Reshaping a minibinder for a Gordonia biotin ligase

The surface our binder covers runs from a helical patch, across exposed strands, to a group of loops. It belongs to the Gordonia biotin--[biotin carboxyl-carrier protein] ligase, an enzyme that attaches biotin to its carrier protein.

Target sequence: MVMNTPATSPVHGLQSAIDARTPDLAHTIWRRVEVVDSTGSTNADLAARADESDLVGTVRITTDQTAGRGRRARTWSAPAGAQLAISAVVPVGAHTEQLGWLSLTTGIATATAIERHSGLRPVLKWPNDVLIDDRKIAGILAEYVTSTDGGVVVVGTGLNTNLTSDDLPVPTATSLRIETGRELAADDLAGLAIEYLRALDEQGWPDRLDAIAETYRQRCDTLGRRVRLLLPGDTEIVGQAVDVDDNGRIVIERDGGERFTAAAGDVVHLRPVAD

Starting binder, a helical protein of 94 residues: DDILMEMLDAVEELLEEFKKQDDPDDDDAKEVLKKLIEILKKHFEKADDPDLIKFIRYLIQIAQQKYKNGGLTPRQVIQFLYIILFQIRQEMFQ

A model of the two together, with the target as the first chain:
């Protein structure tokens, strides 16, 4: 038994395991896959490079993100090796009103990768969350970055891989380690990262939005539920989530039949009325 | 935050009003950029959070650059307003 040794858990061999699998990306948009041992934020790393020519198709991966970005301007950092952070540069597309679909598209890819890798069956919570049994296993953040050539979009996924129950930031989170009972080694993480990149490419962003939208509506656990939508300024909208519209906005039908749409917000899935 | 929500609402209104305009030209698009800059500056003056100040300053700078560089076509300004709205929403919910 090792006493008083600080836990350090860099995933040894991840770069080599990724390199062995990059031929599986040969017919995708992914042109460069960069693995770093540690960084503040993989999204921020790529955003800082927005003026590089040919940045679209660049991917940056770490298992140690020390200043990761979360929603509501809060930061949370997984212990080193406990989360897989993957950021990718994708095209903006011709229809900027549809940028809200990018995080939803990425949710499909994340869920697909988990399913293919582990056989688990995650569901999507609008707009940025991937869940297993109502517990968050991944979060997604898409950022537009202005450049001299117009702009790029960086999309990042923080996938809870090796977190233990004691590591969880909140009781409503989970991990692949918790759900499968096994710690993921470098080869498991590399396989997962490559499946994610293949699955994201398969969605055809931004050109295949009709197909993306159909798939998302089938996989979105928020649709059909009574929800509370939390907006800034302590505003709450309560109703039935009935649709995601052509621009990626949630459509909530209130008790009087009035429909409210929102491009972003924190969704709480509610139970049916109970007493 | 109230400031980000007010800013979002104002830019959405500007966008929707411009989309209803019949046969706009490049001068009309330039006026929209001017109005966008005015909206952003108004809310910049209200902000006291350092991160919010930095964010709004960034938006003002990119809008001013478009305005100074000869402006945008009507289609381009609509696309640009959607980008501004996307960035405001990301700041609200990041």
């Amino acid at each position: 038994m090792v006493m008083n040794t600080p836990a350090t858990s860099p995933v040894h061999g991840l770069q080599s395991a990724i390199d062995a699998r990059t031929p599986d990306l040969a017919h995708t948009i992914w042109r460069r896959v960069e693995v770093v041992d540690s960084t503040g934020s993989t999204n921020a790393d790529l955003a800082a490079r927005a003026d590089e020519s040919d940045l679209v198709g660049t991917v940056r991966i770490t298992t140690d993100q020390t200043a990761g970005r979360g929603r509501r301007a809060r930061t949370w950092s997984a212990p080193a090796g406990a989360q897989l952070a993957i950021s990718a540069v994708v095209p903006v597309g011709a229809h900027t009103e549809q940028l809200g679909w990018l995080s939803l598209t990425t949710g499909i890819a994340t869920a697909t990768a988990i399913e293919r890798h582990s056989g688990l069956r995650p569901v999507l919570k609008w707009p940025n969350d991937v869940l297993i049994d109502d517990r968050k296993i991944a979060g997604i953040l898409a950022e537009y970055v202005t450049s001299t050539d117009g702009g790029v979009v960086v999309v990042g996924t923080g996938l809870n891989t090796n977190l233990t129950s004691d590591d969880l930031p909140v009781p409503t989170a989970t991990s692949l380690r918790i759900e499968t009972g096994r710690e993921l080694a470098a080869d498991d993480l590399a396989g997962l990262a490559i499946e994610y990149l293949r699955a994201l490419d398969e969605q055809g962003w931004p050109d295949r939005l009709d197909a993306i939208a159909e798939t998302y509506r089938q996989r979105c656990d928020t649709l059909g539920r009574r929800v509370r939508l939390l907006l800034p300024g302590d505003t709450e909208i309560v109703g039935q989530a009935v649709d995601v519209d052509d621009n990626g906005r949630i459509v909530i039908e209130r008790d009087g039949g009035e429909r409210f749409t929102a491009a972003a917000g924190d969704v709480v899935h509610l139970r049916p009325v109970a007493d | 935050d109230d400031i980000l929500m007010e800013m979002l609402d104002a830019v959405e209104e500007l966008l929707e009003e411009f989309k209803k305009q019949d046969d706009p030209d490049d001068d009309d698009a330039k006026e929209v950029l001017k109005k966008l800059i005015e909206i952003l500056k108004k809310h910049f003056e209200k902000a006291d959070d350092p991160d919010l100040i930095k964010f709004i300053r960034y938006l003002i700078q990119i809008a001013q650059q478009k305005y100074k560089n000869g402006g945008l076509t009507p289609r381009q300004v609509i696309q640009f307003l959607y980008i501004i709205l996307f960035q405001i929403r990301q700041e609200m919910f990041q």

Every structure and every verdict on binding here comes from computation rather than experiment. At the outset, the binder's fourth helix makes most of the contacts, with helix 3 reaching target T146 and helix 1 meeting target P232. Each step mutates the best design so far.

Q: Could I62M boost the binder's affinity for the target?

A: Yes, it is predicted to. On helix 3, isoleucine rests against target T146, while the longer, more flexible methionine also reaches Y144, plausibly covering more nonpolar surface. The binder shifts as well: its Y58 loses a hydrogen bond to target T146, its D2 gains one to the backbone of target G233, and its E12 forms a salt bridge with target R249. We carry I62M forward.

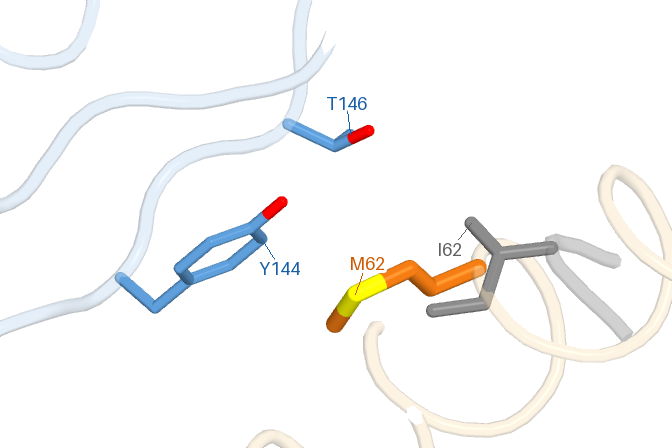
I62M beside target Y144 and T146, with the old side chain gray, the new one orange and target residues blue. The close-ups each come from a single predicted structure, whose polar contacts are dashed; the text counts only contacts that most of the models share.

Q: Is it true that D2P would leave binding unaffected?

A: Yes, predicted binding is essentially unaffected. Proline in helix 1 still lies against target P232 but gives up the hydrogen bond to G233, which suggests that bond is dispensable. We keep D2.

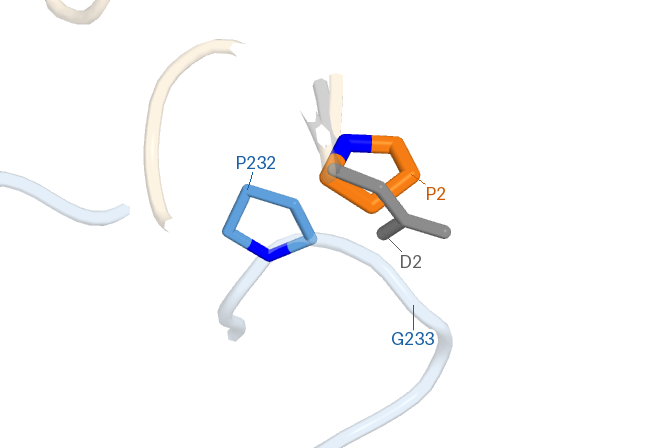
D2P beside target P232 and G233.

Q: A basic question: what does Q94E do to affinity?

A: It leaves computed affinity about level. The binder's last residue trades contact with target L141 for a hydrogen bond to N128 and a salt bridge with K136. The cost of pulling water off the charges may cancel the gain. Q94 stays.

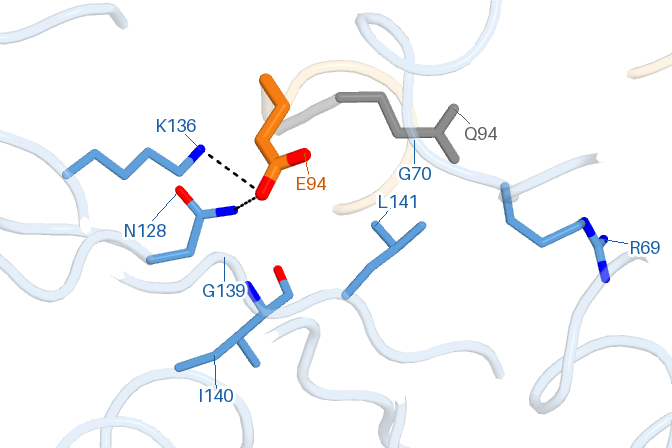
Q94E among target N128, K136 and L141.

Q: Does E12Q impair binding?

A: No, modelled binding is left intact. Removing this charge from helix 1 reduces the salt bridge with target R249 to a glancing contact, so the pair seems to add little. We retain E12.

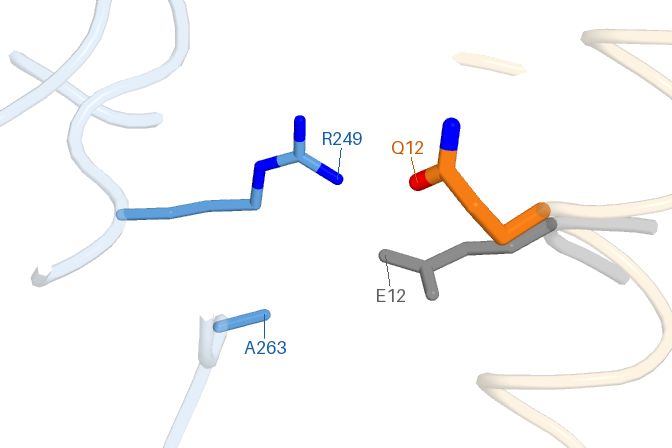
E12Q near target R249 and A263.

Q: Would D2A/L8Y/Q79R disrupt binding?

A: No, it looks undisturbed in the prediction. On helix 1, A2 loses the bond to target G233, while the larger Y8 settles against target A263, which leucine only grazes. On helix 4, R79 remains against target T96 and hydrogen-bonds to the backbone of G93 and A94. Gains and losses may offset each other, and the set is not adopted.

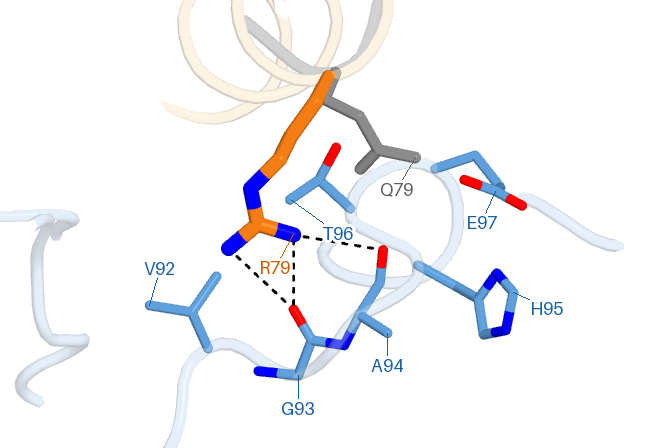
Q79R near target G93, A94 and T96.

Q: Could Q79E strengthen binding?

A: No, binding is expected to stay level. Glutamate loses glutamine's side-chain contacts with target T96 but keeps the hydrogen bond from its own backbone. The side chain apparently matters little, and Q79 remains.

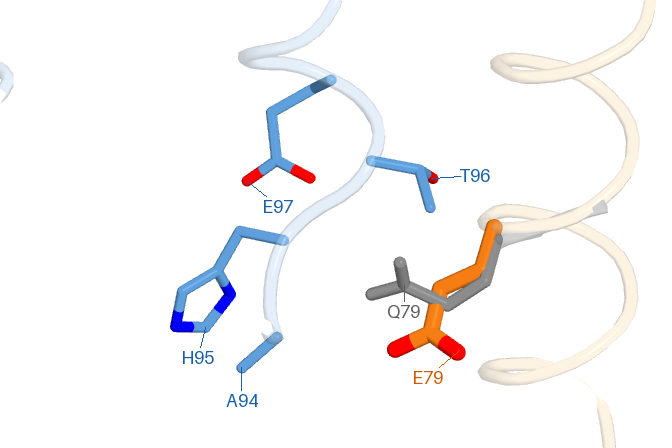
Q79E beside target A94, H95, T96 and E97.

Q: Is it true that Q79M/F86M/M92I would make no difference?

A: No, predicted binding drops sharply, and the binder cannot be placed reliably. Beforehand, all these helix 4 residues touch the target: Q79 at T96, M92 at A264, and F86 among L99, A142, E143, Y144 and V153. Losing the ring from that largely nonpolar site is a reasonable suspect, but the mutations cannot be judged separately. We discard them.

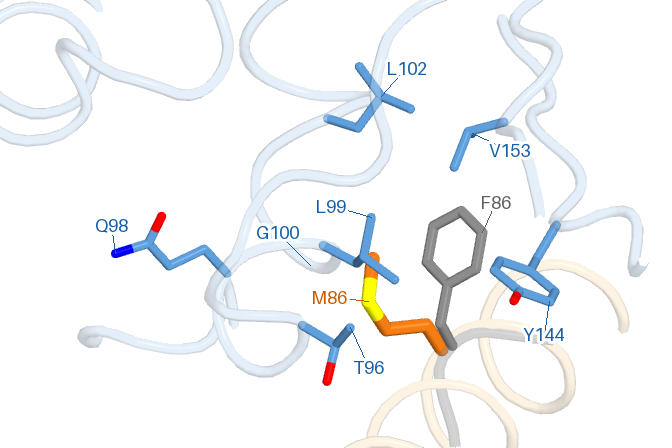
F86M, laid onto the earlier design's pose, near target L99, Y144 and V153.

Q: What does R75I/Y82N/R89N do to affinity?

A: It reduces predicted affinity and is set aside. Along helix 4, I75 loses only a faint brush with target A94 and H95, and N82 still meets target T96 and E97. N89 touches target A264 but lacks arginine's hydrogen bonds to the backbone of N247, G248 and A263. Asparagine's shorter reach is the likeliest cause, though binder M92 also loses its contact with target A264.

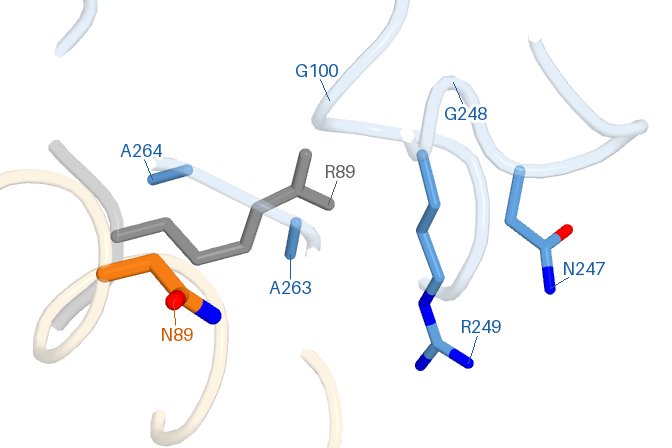
R89N near target N247, G248, A263 and A264.

Q: Does Q90Y impair binding?

A: Yes, computed binding is severely impaired. Glutamine on helix 4 hydrogen-bonds to the backbone of target A142. Tyrosine instead bonds to target R69 and lies against A142 and E143, while binder D2 and M5 lose contacts at target G233 and P232. The strand probably suits a slim amide better than a bulky ring. Q90 stays.

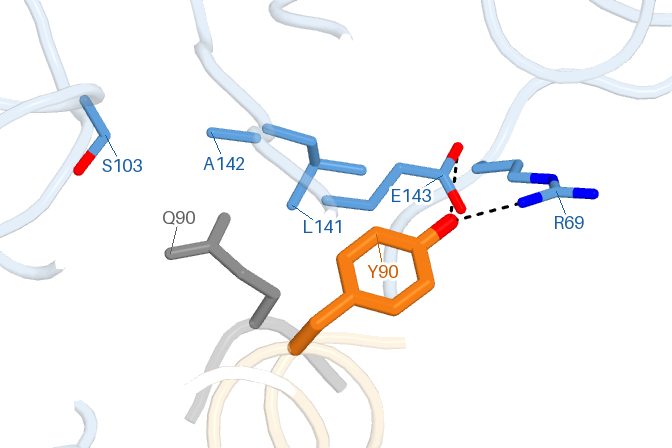
Q90Y among target R69, A142 and E143.

Q: Would M62D disrupt binding?

A: Yes, it is predicted to weaken it. Aspartate hydrogen-bonds to target T146, as binder Y58 now does, but no longer covers target Y144. Binder R89 also loses its bonds to target N247 and G248. Since isoleucine misses Y144 too, reaching that ring may be methionine's advantage. We keep M62.

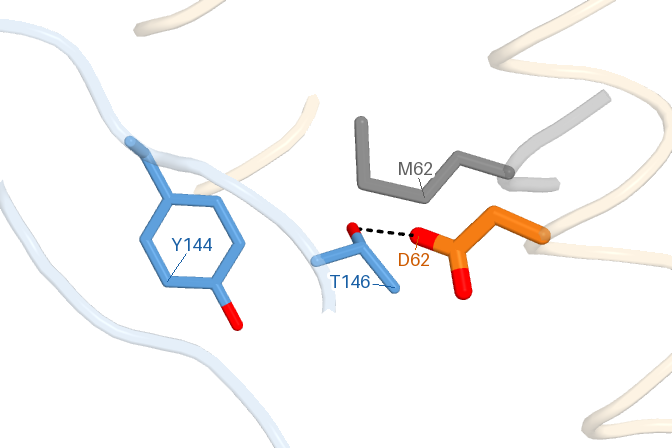
M62D beside target Y144 and T146.

Q: Could F93L boost affinity?

A: No, modelled affinity stays level. At the end of helix 4, leucine keeps contact with target P127 and N128 but lets go of A264, so a ring seems unnecessary here. The mutation is not taken up.

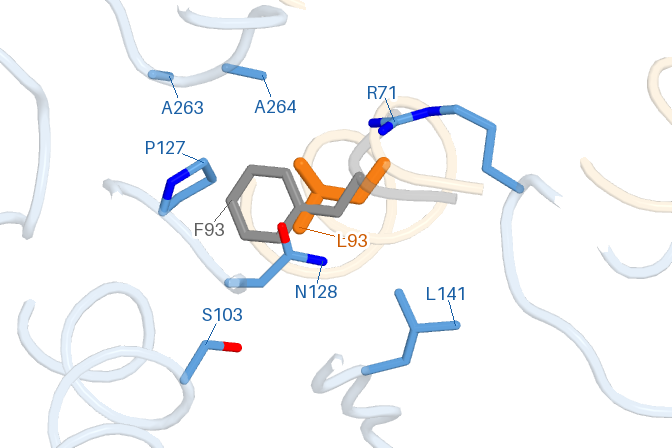
F93L near target P127, N128 and A264.

Q: Is it true that R75K would leave binding unaffected?

A: Yes, essentially no change is predicted. Arginine only skims target A94 and H95, and lysine makes no lasting contact, as fits a position on the rim. R75 remains.

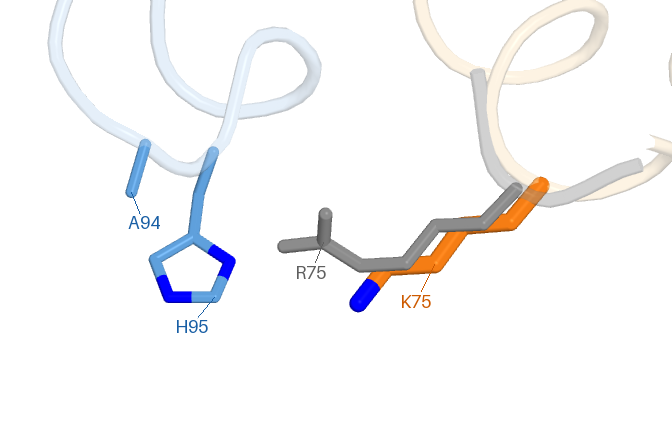
R75K near target A94 and H95.

Q: And what does R75K/F86Y/R89E do to affinity?

A: It lowers computed affinity, so we leave it behind. R75K is neutral alone, which points to its companions. Y86 gains a hydrogen bond to the backbone of target A142 but packs less widely, and E89, unable to donate hydrogen bonds, loses those to target N247, G248 and A263. The binder also shifts. Either mutation, or both, could be responsible.

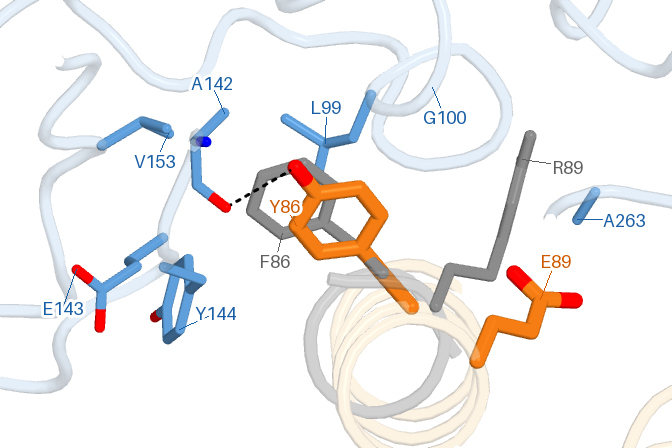
F86Y/R89E with target L99, A142, Y144 and A263.

Q: Does E12D/D51N/F86R impair binding?

A: Yes, predicted binding falls steeply, with no dependable placement from which to read new contacts. Beforehand, binder E12 pairs with target R249, and D51 on helix 3 with target R74. Forcing arginine's charge into the nonpolar site of binder F86 seems the likeliest problem, though it is not tested alone. None is kept.

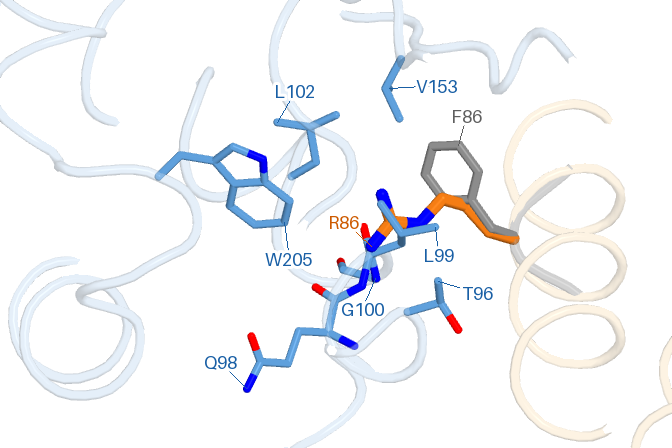
F86R, laid onto the earlier design's pose, near target L99, L102, V153 and W205.

Q: Would L8Y/Q87M/F93N disrupt binding?

A: No, it enhances predicted binding. Y8 rests on target A263. On helix 4, M87 stays against target Y144 without glutamine's bond to its backbone, and N93 leaves target P127 and N128, keeps A264 and hydrogen-bonds to the backbone of G265. Binder M5 also gains target L231, and binder Y58 bonds to the backbone of target T146. No single mutation can claim the credit, and we carry all three forward.

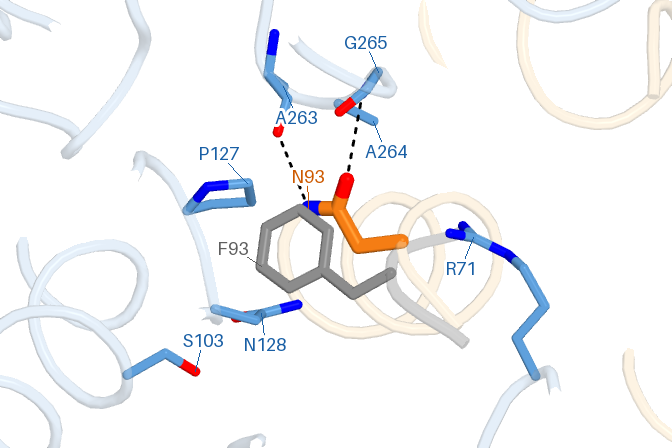
F93N among target P127, N128, A264 and G265.

Q: Could D1Q boost binding?

A: No, it is expected to stay level. The binder's first residue only brushes the loop around target P232 either way. Binder Q90 gains a hydrogen bond to target S103, without evident benefit. D1 stays.

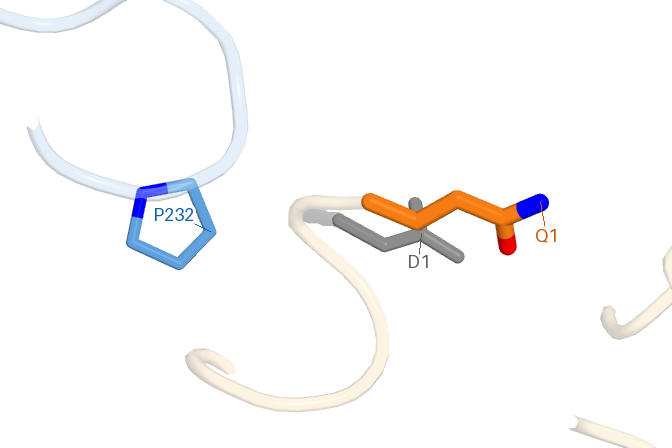
D1Q beside target P232.

The best design overall carries L8Y/I62M/Q87M/F93N. It is predicted to bind far better than the start, and its interface is modelled with confidence.

Final sequence: DDILMEMYDAVEELLEEFKKQDDPDDDDAKEVLKKLIEILKKHFEKADDPDLIKFIRYLIQMAQQKYKNGGLTPRQVIQFLYIILFMIRQEMNQ

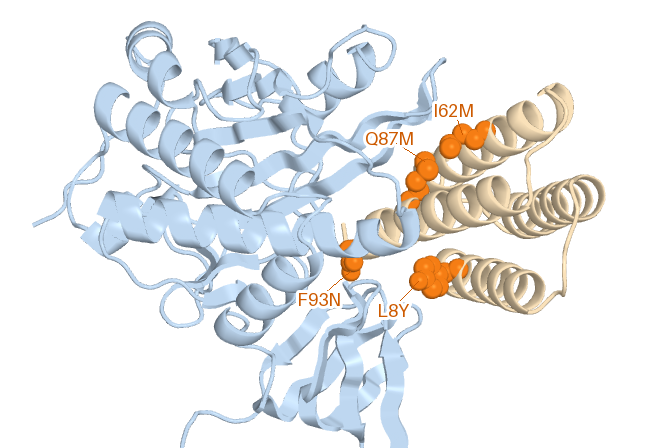
The final complex, with the target pale blue, the binder pale orange and the side chains of L8Y/I62M/Q87M/F93N as orange spheres.

So what does this target want? The predictions favor a helix that combines nonpolar packing with hydrogen bonds to the target's backbone. Binder F86 supplies a plain aromatic ring between target L99 and Y144, and binder M62, I83 and M87 cover Y144. Binder Q90 offers a slim amide to target A142, and binder R89 a long donor to target N247, G248 and A263. The case for F86 and R89 rests on combined mutations, just as Y8, M87 and N93 are favored only as a set.

Binder positions 1, 2, 12, 75, 79 and 94 each tolerate some change without predicted gain. The predictions argue against a bulky ring at 90, a short acid at 62 and, less certainly, a short or acidic residue at 89 or the exchange of F86 for something flexible, polar or charged.